# A nanobody against a Cytophagales PLAT domain-containing protein

Target, a PLAT domain-containing protein from Cytophagales: MTKILLTKLQCIVNDEIDEDEVFLKYKGEKIWPDSGLYRGIDTSETFDVNVTIENESPEEPMVVELWDFDFLSANDFLGTFTMKIGSDTEGSFSTSMALKEEGSTASYILYWEIL

Starting nanobody, numbered sequentially along the chain: QVQLVESGGGLVQAGGSLRLSCAASGRTSSIIAMGWYRQAPGKQRELVAAITSDGNTKYGDFVKGRFTISRGNAKNTVYLQMNSLSVEDTAVYYCAAKAFPGGWNRNSLGDEEIYWGQGTQVTVSS

The two are predicted to dock like this:
Amino acid sequence: MTKILLTKLQCIVNDEIDEDEVFLKYKGEKIWPDSGLYRGIDTSETFDVNVTIENESPEEPMVVELWDFDFLSANDFLGTFTMKIGSDTEGSFSTSMALKEEGSTASYILYWEIL
Amino acid sequence: QVQLVESGGGLVQAGGSLRLSCAASGRTSSIIAMGWYRQAPGKQRELVAAITSDGNTKYGDFVKGRFTISRGNAKNTVYLQMNSLSVEDTAVYYCAAKAFPGGWNRNSLGDEEIYWGQGTQVTVSS
Repeated sequence: MTKILLTKLQCIVNDEIDEDEVFLKYKGEKIWPDSGLYRGIDTSETFDVNVTIENESPEEPMVVELWDFDFLSANDFLGTFTMKIGSDTEGSFSTSMALKEEGSTASYILYWEIL
Repeated sequence: QVQLVESGGGLVQAGGSLRLSCAASGRTSSIIAMGWYRQAPGKQRELVAAITSDGNTKYGDFVKGRFTISRGNAKNTVYLQMNSLSVEDTAVYYCAAKAFPGGWNRNSLGDEEIYWGQGTQVTVSS
């Protein structure tokens, strides 16, 4: 049983002219934000996440997805954060988003800690 | 399996007001947002207003504070109060709803469904 704390989400460059309306998923379920459907985030903003996720095996990477909420059309998948713990038992880390498609300009960093 | 029924459209003089209503029925527990688009002949459909299940709203730029979207007590009905109407507001107004039939937390772009009403004509005369 491996546990990590997702601490912060940072937007380096968002994908739109306006704010992105974002939410996070883990294993097919929305995990953040817990209040509301999404969080509006703009370039250079950082928001607290403070969500614990867990995995049954330390050899399996933990994959978190970032999604863009749209009010009346399909939500857009933006990219993934892949966290692999290996032999570490403690520490604080950051993971850059891998994009769904090449050519997207969105850039996000997810910060996390081993519990 | 969500059905949307609009009402409240019609003919109104410029400067006047109308209130549109949209009632949802069927499997409404999966709806996470409702709202209105409009389309005038020869023009692209454009967002008028939307409201999420947790109360966030969004308006098209052309609204400029003249319209207000709200949700009824039962949360299956949305209203569009349209004030200070002008001839440029003449269009068919469509209610829309965004739903996740398998639940909001389901993974996949293909799982959300967008439902549309049949539309209601709003005509603003000068």

All structures and binding changes here are computed predictions, not measurements.

## Around the target's Phe69–Asn75 loop

Problem: Is the binder variant Ser53Met/Glu112Trp a gain, a loss or neutral for binding?

Solution: A predicted loss. In the binder's CDR3, Glu112 lies against target Ala74 and hydrogen-bonds to the Asn75 backbone, which bulky tryptophan may disrupt. In CDR2, Ser53 only grazes target Leu37. The variant cannot be placed reliably, and the starting design remains the baseline until a trial beats it.

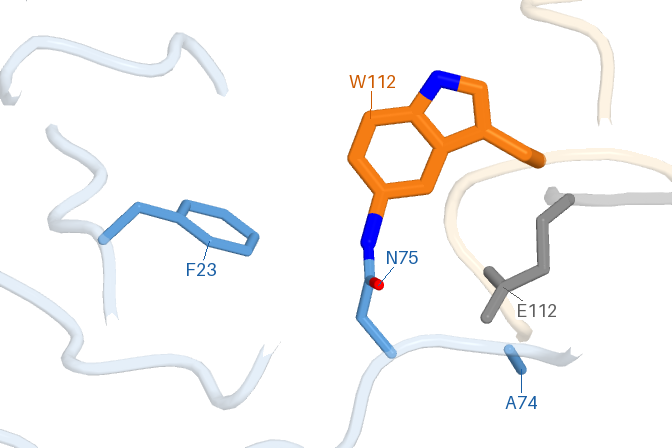
Glu112Trp, with the old side chain gray, the new one orange, and target Phe23, Ala74 and Asn75 blue. Here and below, any dashes link polar atoms that lie close in one sampled model; a bond that most other predictions lack is treated as absent in the text.

Problem: Would swapping the baseline for Asp54Arg/Asn56Asp/Lys98Glu/Ser108Thr improve binding?

Solution: No, a large predicted setback. CDR3's Lys98 hydrogen-bonds to target Asn75 and the backbone of Asp70 and Ser73, and glutamate cannot replace it as a donor. CDR2's Asp54 and Asn56 also touch target Leu37 and Phe71, respectively, so blame may be shared.

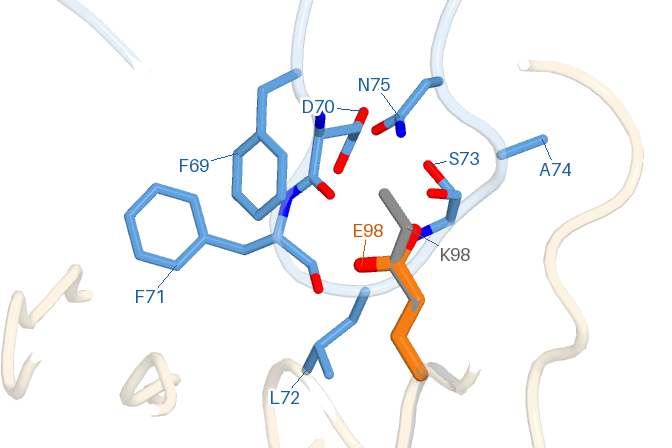
Lys98Glu, overlaid on the baseline pose, with target Asp70, Ser73 and Asn75.

Problem: With Gly35Leu and Asn107Glu, is binding tightened or loosened?

Solution: Greatly loosened, by the look of the prediction. CDR1's Gly35 sits just beside target Leu72, and adding a side chain may crowd that leucine. CDR3's Asn107 only brushes target Lys25 and Gly28, though its mutation could contribute.

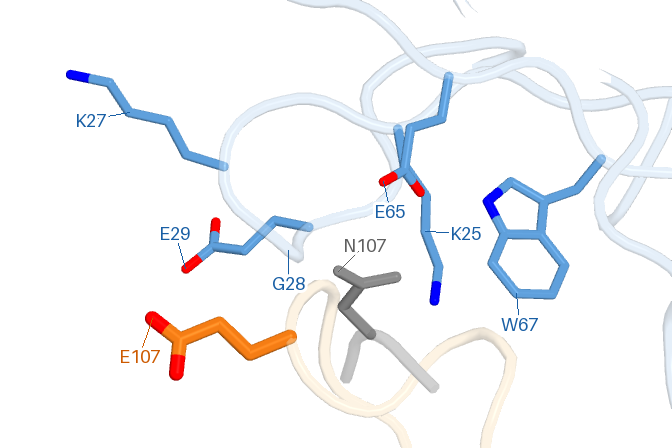
Asn107Glu, overlaid on the baseline pose, with target Lys25, Gly28 and Glu29.

Problem: Does Gly35Ile with Glu112Tyr favor binding or disfavor it?

Solution: Strongly disfavors it, as modelled. Branched isoleucine could again crowd target Leu72, while tyrosine may not reproduce the glutamate's hydrogen bond to target Asn75.

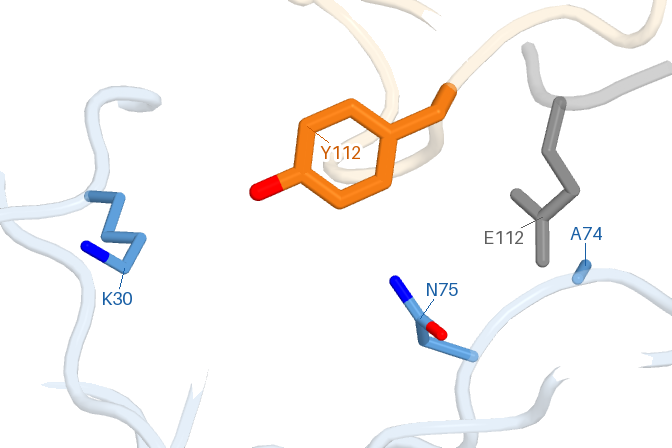
Glu112Tyr with target Lys30, Ala74 and Asn75.

Problem: Is Gly35Asn/Lys98Met/Trp104Pro/Asn107Leu harmful or helpful?

Solution: Very harmful to predicted binding. Methionine lacks the amino group behind Lys98's hydrogen bonds. Proline removes a broad CDR3 ring that covers target Phe23, Lys30, Leu37 and Phe69. Either could matter, as could filling the space at binder position 35.

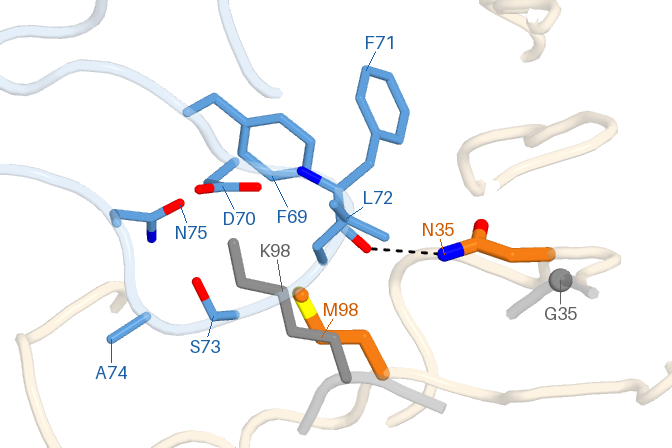
Lys98Met and Gly35Asn with target Asp70, Leu72, Ser73 and Asn75.

Problem: Are Lys58Asp and Ile114Leu tolerated without loss of affinity?

Solution: No, predicted affinity drops. CDR2's Lys58 rests against target Phe71, and aspartate lacks the long hydrocarbon stem that suits an aromatic ring. Leucine may also fit target Ser73 less well than CDR3's Ile114 does.

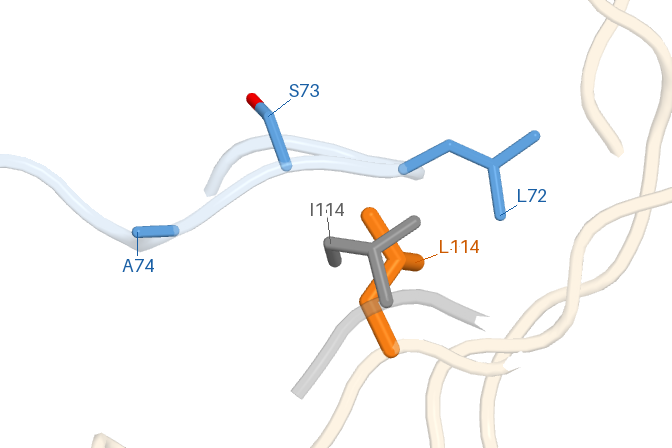
Ile114Leu with target Leu72, Ser73 and Ala74.

## CDR3 and the target's Lys30–Leu37 region

Problem: Is Trp104Tyr a gain, a loss or neutral?

Solution: A predicted gain. Tyrosine gives up target Phe23 but keeps Lys30, Leu37 and Phe69, and adds a hydrogen bond to the Leu37 backbone. A ring bearing a hydroxyl seems to suit this mix of greasy side chains and exposed backbone. The mutation joins the baseline.

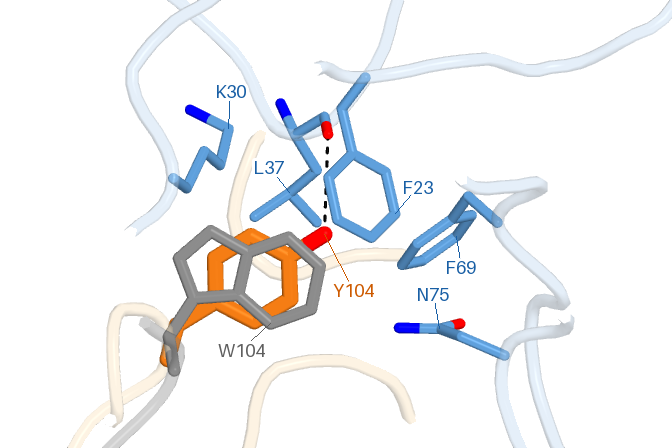
Trp104Tyr with target Phe23, Lys30, Leu37 and Phe69.

Problem: Would swapping the baseline for Arg106Glu/Asn107Arg improve binding?

Solution: No, the predicted change is lateral. In CDR3, Glu106 forms a salt bridge with target Lys30, and Arg107 another with target Glu29. However, binder Thr52 loses target Leu37 and Phe69, and binder Asp54 loses its hydrogen bond to Leu37, perhaps cancelling the benefit. The baseline stands.

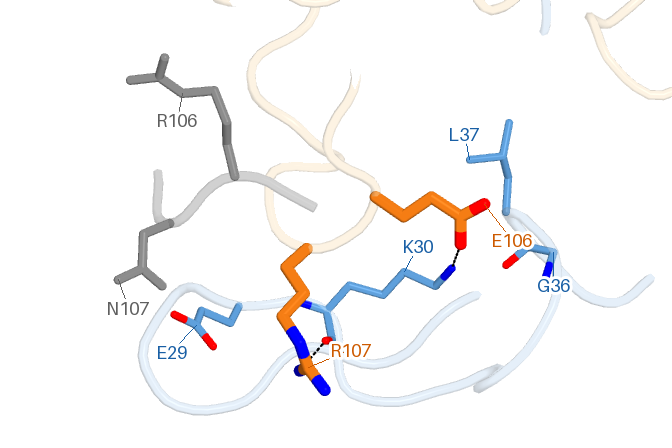
Arg106Glu and Asn107Arg with target Glu29 and Lys30, the old binder overlaid on the new pose.

Problem: With Met34Leu/Gly35Leu/Tyr104Val/Ser108Asn, is binding tightened or loosened?

Solution: Much loosened, in the prediction. Valine has neither the reach nor the hydroxyl that Tyr104 offers target Leu37, and binder Leu35 may again obstruct target Leu72. The other mutated residues make only marginal contact in the baseline.

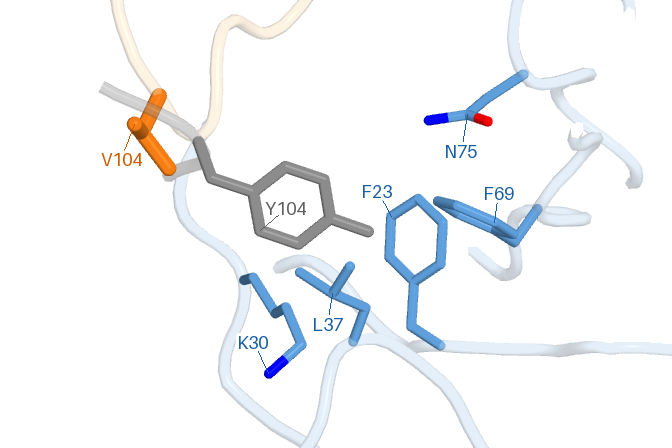
Tyr104Val with target Lys30, Leu37 and Phe69.

Problem: Does Thr52Ile/Asn105Asp/Arg106Glu/Asn107Arg favor binding or disfavor it?

Solution: Favors it, as computed, and all four mutations enter the baseline. CDR2's Ile52 nestles among target Tyr38, Phe69 and Phe71, an aromatic cluster suited to a hydrophobic side chain. Binder Glu106 pairs with target Lys30, while binder Arg107 bonds to that lysine backbone to backbone. Those two mutations were neutral as a pair, which points to Ile52 or Asp105, perhaps in concert with them. Asp105 has no lasting target contact, but could influence the loop's shape.

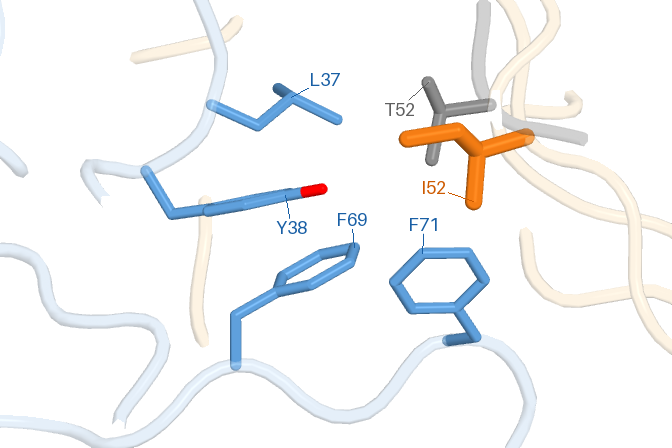
Thr52Ile with target Leu37, Tyr38, Phe69 and Phe71.

Problem: Is Gly35Leu/Lys58Met/Glu106Val/Leu109Glu harmful or helpful?

Solution: Very harmful, the prediction suggests. CDR3's Leu109 now covers target Phe23, Lys30, Leu37 and Phe69, a largely nonpolar patch where burying glutamate is probably costly. Val106 cannot form a salt bridge, and position 35 changes too, so no single cause is established.

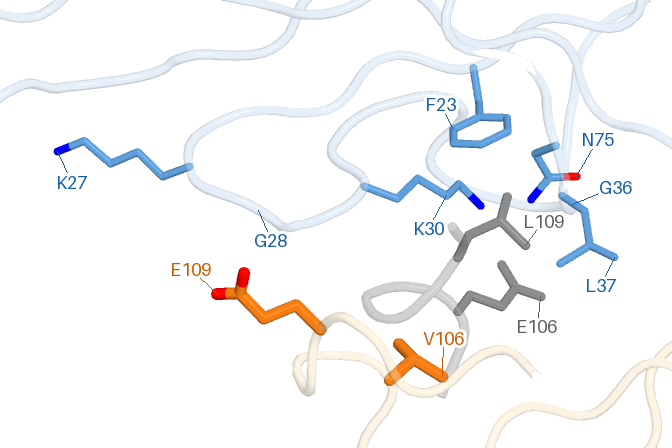
Leu109Glu and Glu106Val, overlaid on the baseline pose, with target Phe23, Lys30 and Leu37.

Problem: Are Arg107Tyr and Leu109Phe tolerated without loss of affinity?

Solution: No, modelled affinity falls. Phe109 covers the same patch, but the binder's backbone hydrogen bonds to target Lys25 and Lys30 disappear, as does its Glu106 salt bridge. The rings may push CDR3 out of position.

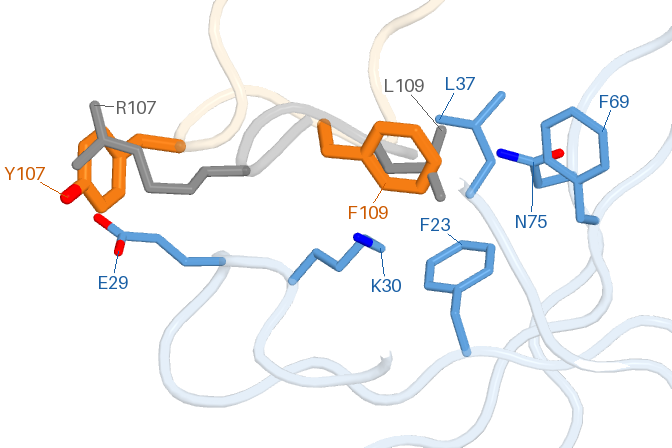
Leu109Phe and Arg107Tyr with target Phe23, Lys30 and Phe69.

Problem: Is Leu109Ile a gain, a loss or neutral?

Solution: A computed loss. Isoleucine meets the same patch, yet the binder's backbone bonds to target Lys25 and Lys30 again vanish, and new contacts with target Gly36 and Leu37 apparently do not compensate. Shape seems to matter here as well as hydrophobicity.

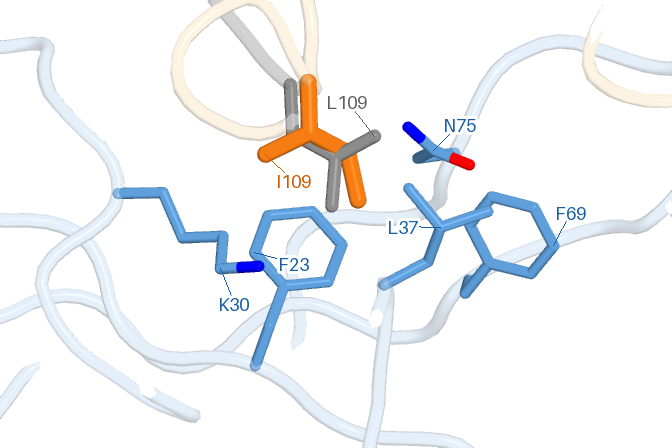
Leu109Ile with target Phe23, Lys30, Leu37 and Phe69.

Problem: Would swapping the baseline for Gly35Asn/Glu106Asp/Gly110Asn/Ile114Thr improve binding?

Solution: No, a large setback is predicted. The shorter Asp106 may struggle to reach target Lys30, and replacing the glycines may crowd target Leu72 or restrict CDR3. Without a dependable bound structure, these remain guesses.

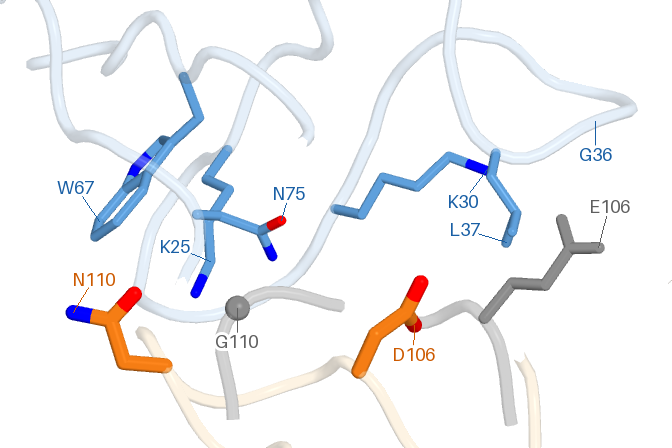
Glu106Asp and Gly110Asn, overlaid on the baseline pose, with target Lys25, Lys30 and Asn75.

## The margins of the interface

Problem: With Ala33Val/Thr57Lys/Lys58Arg/Glu106Ser, is binding tightened or loosened?

Solution: Loosened, as modelled. CDR1's Val33 gains packing against target Phe71 and Leu72, and binder Arg58 forms a salt bridge with target Glu21. But Ser106 forfeits the bridge to target Lys30, and binder Asn56 and Lys98 lose packing, which may outweigh the additions.

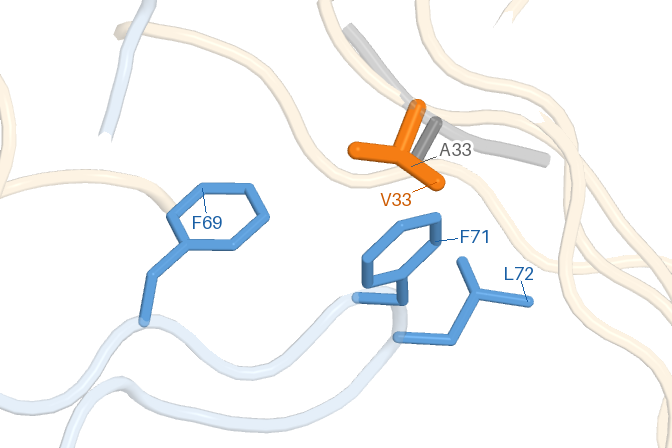
Ala33Val with target Phe69, Phe71 and Leu72.

Problem: Does Ser53Val with Pro101Arg favor binding or disfavor it?

Solution: Favors it, by prediction, and both mutations join the baseline. The contacts do not explain why: CDR2's Val53 only skims target Leu37, and CDR3's Arg101 has no consistent target partner. Binder Glu106 trades its salt bridge for a hydrogen bond to the backbone of target Gly36, so that bridge appears dispensable.

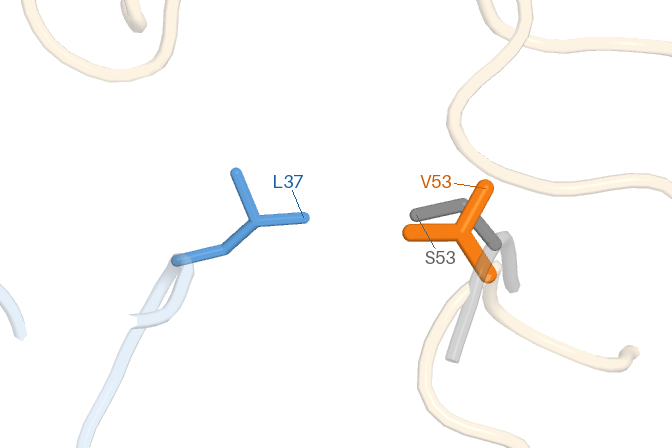
Ser53Val with target Leu37.

Problem: Is Ser108Ala harmful or helpful?

Solution: Neither, according to the prediction. This CDR3 position makes no sustained target contact with either side chain, so its hydroxyl probably contributes little. The baseline keeps serine.

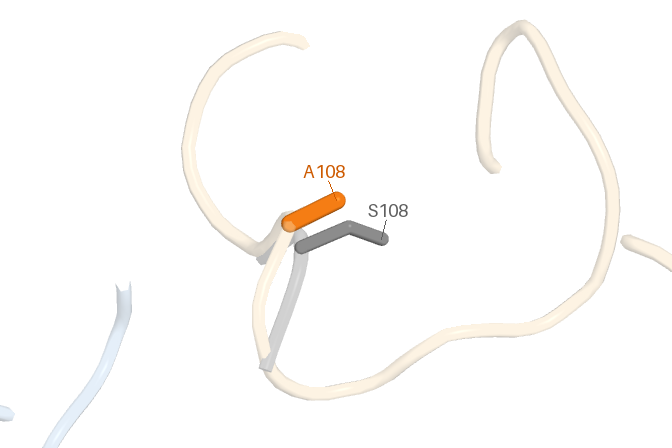
Ser108Ala, with no target residue near enough to draw.

## The whole interface

The best design carries Thr52Ile, Ser53Val, Pro101Arg, Trp104Tyr, Asn105Asp, Arg106Glu and Asn107Arg. Its predicted binding is far better than the starting design's, with moderate confidence in the modelled interface.

Final sequence: QVQLVESGGGLVQAGGSLRLSCAASGRTSSIIAMGWYRQAPGKQRELVAAIIVDGNTKYGDFVKGRFTISRGNAKNTVYLQMNSLSVEDTAVYYCAAKAFRGGYDERSLGDEEIYWGQGTQVTVSS

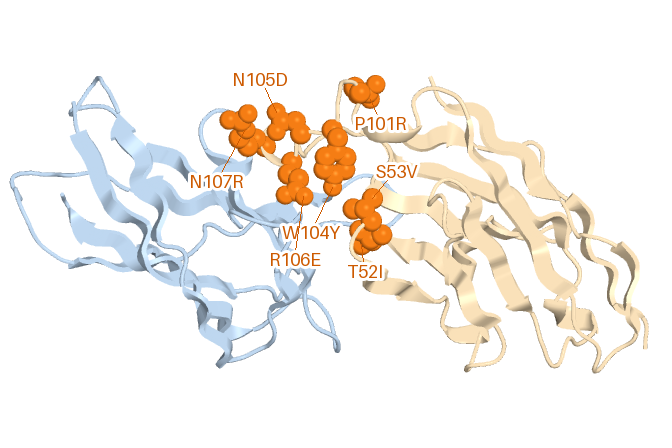
The final complex, with the target pale blue, the binder pale orange and the mutated side chains as orange spheres.

The predictions favor hydrophobic packing surrounded by hydrogen bonds to the target's backbone. Binder Ile52 meets the target's aromatic cluster, while binder Tyr37, Leu47, Ala50 and Ala96 surround target Leu72. Lysine suits binder position 58, against target Phe71, and position 98, as a donor to the same loop.

In CDR3, they favor leucine at 109 over isoleucine, glutamate at 106, and a backbone at 107 placed to bond with target Lys30. Tyrosine is preferred to tryptophan at 104, although it is not among the final design's main contacts.

They argue against shortening Glu106, removing Lys98's amino group, or putting aromatics at binder positions 107, 109 or 112, though these changes were only tried in combinations. With the same caveat, they favor leaving binder Gly35 alone: every variant that replaces it is predicted to bind far worse.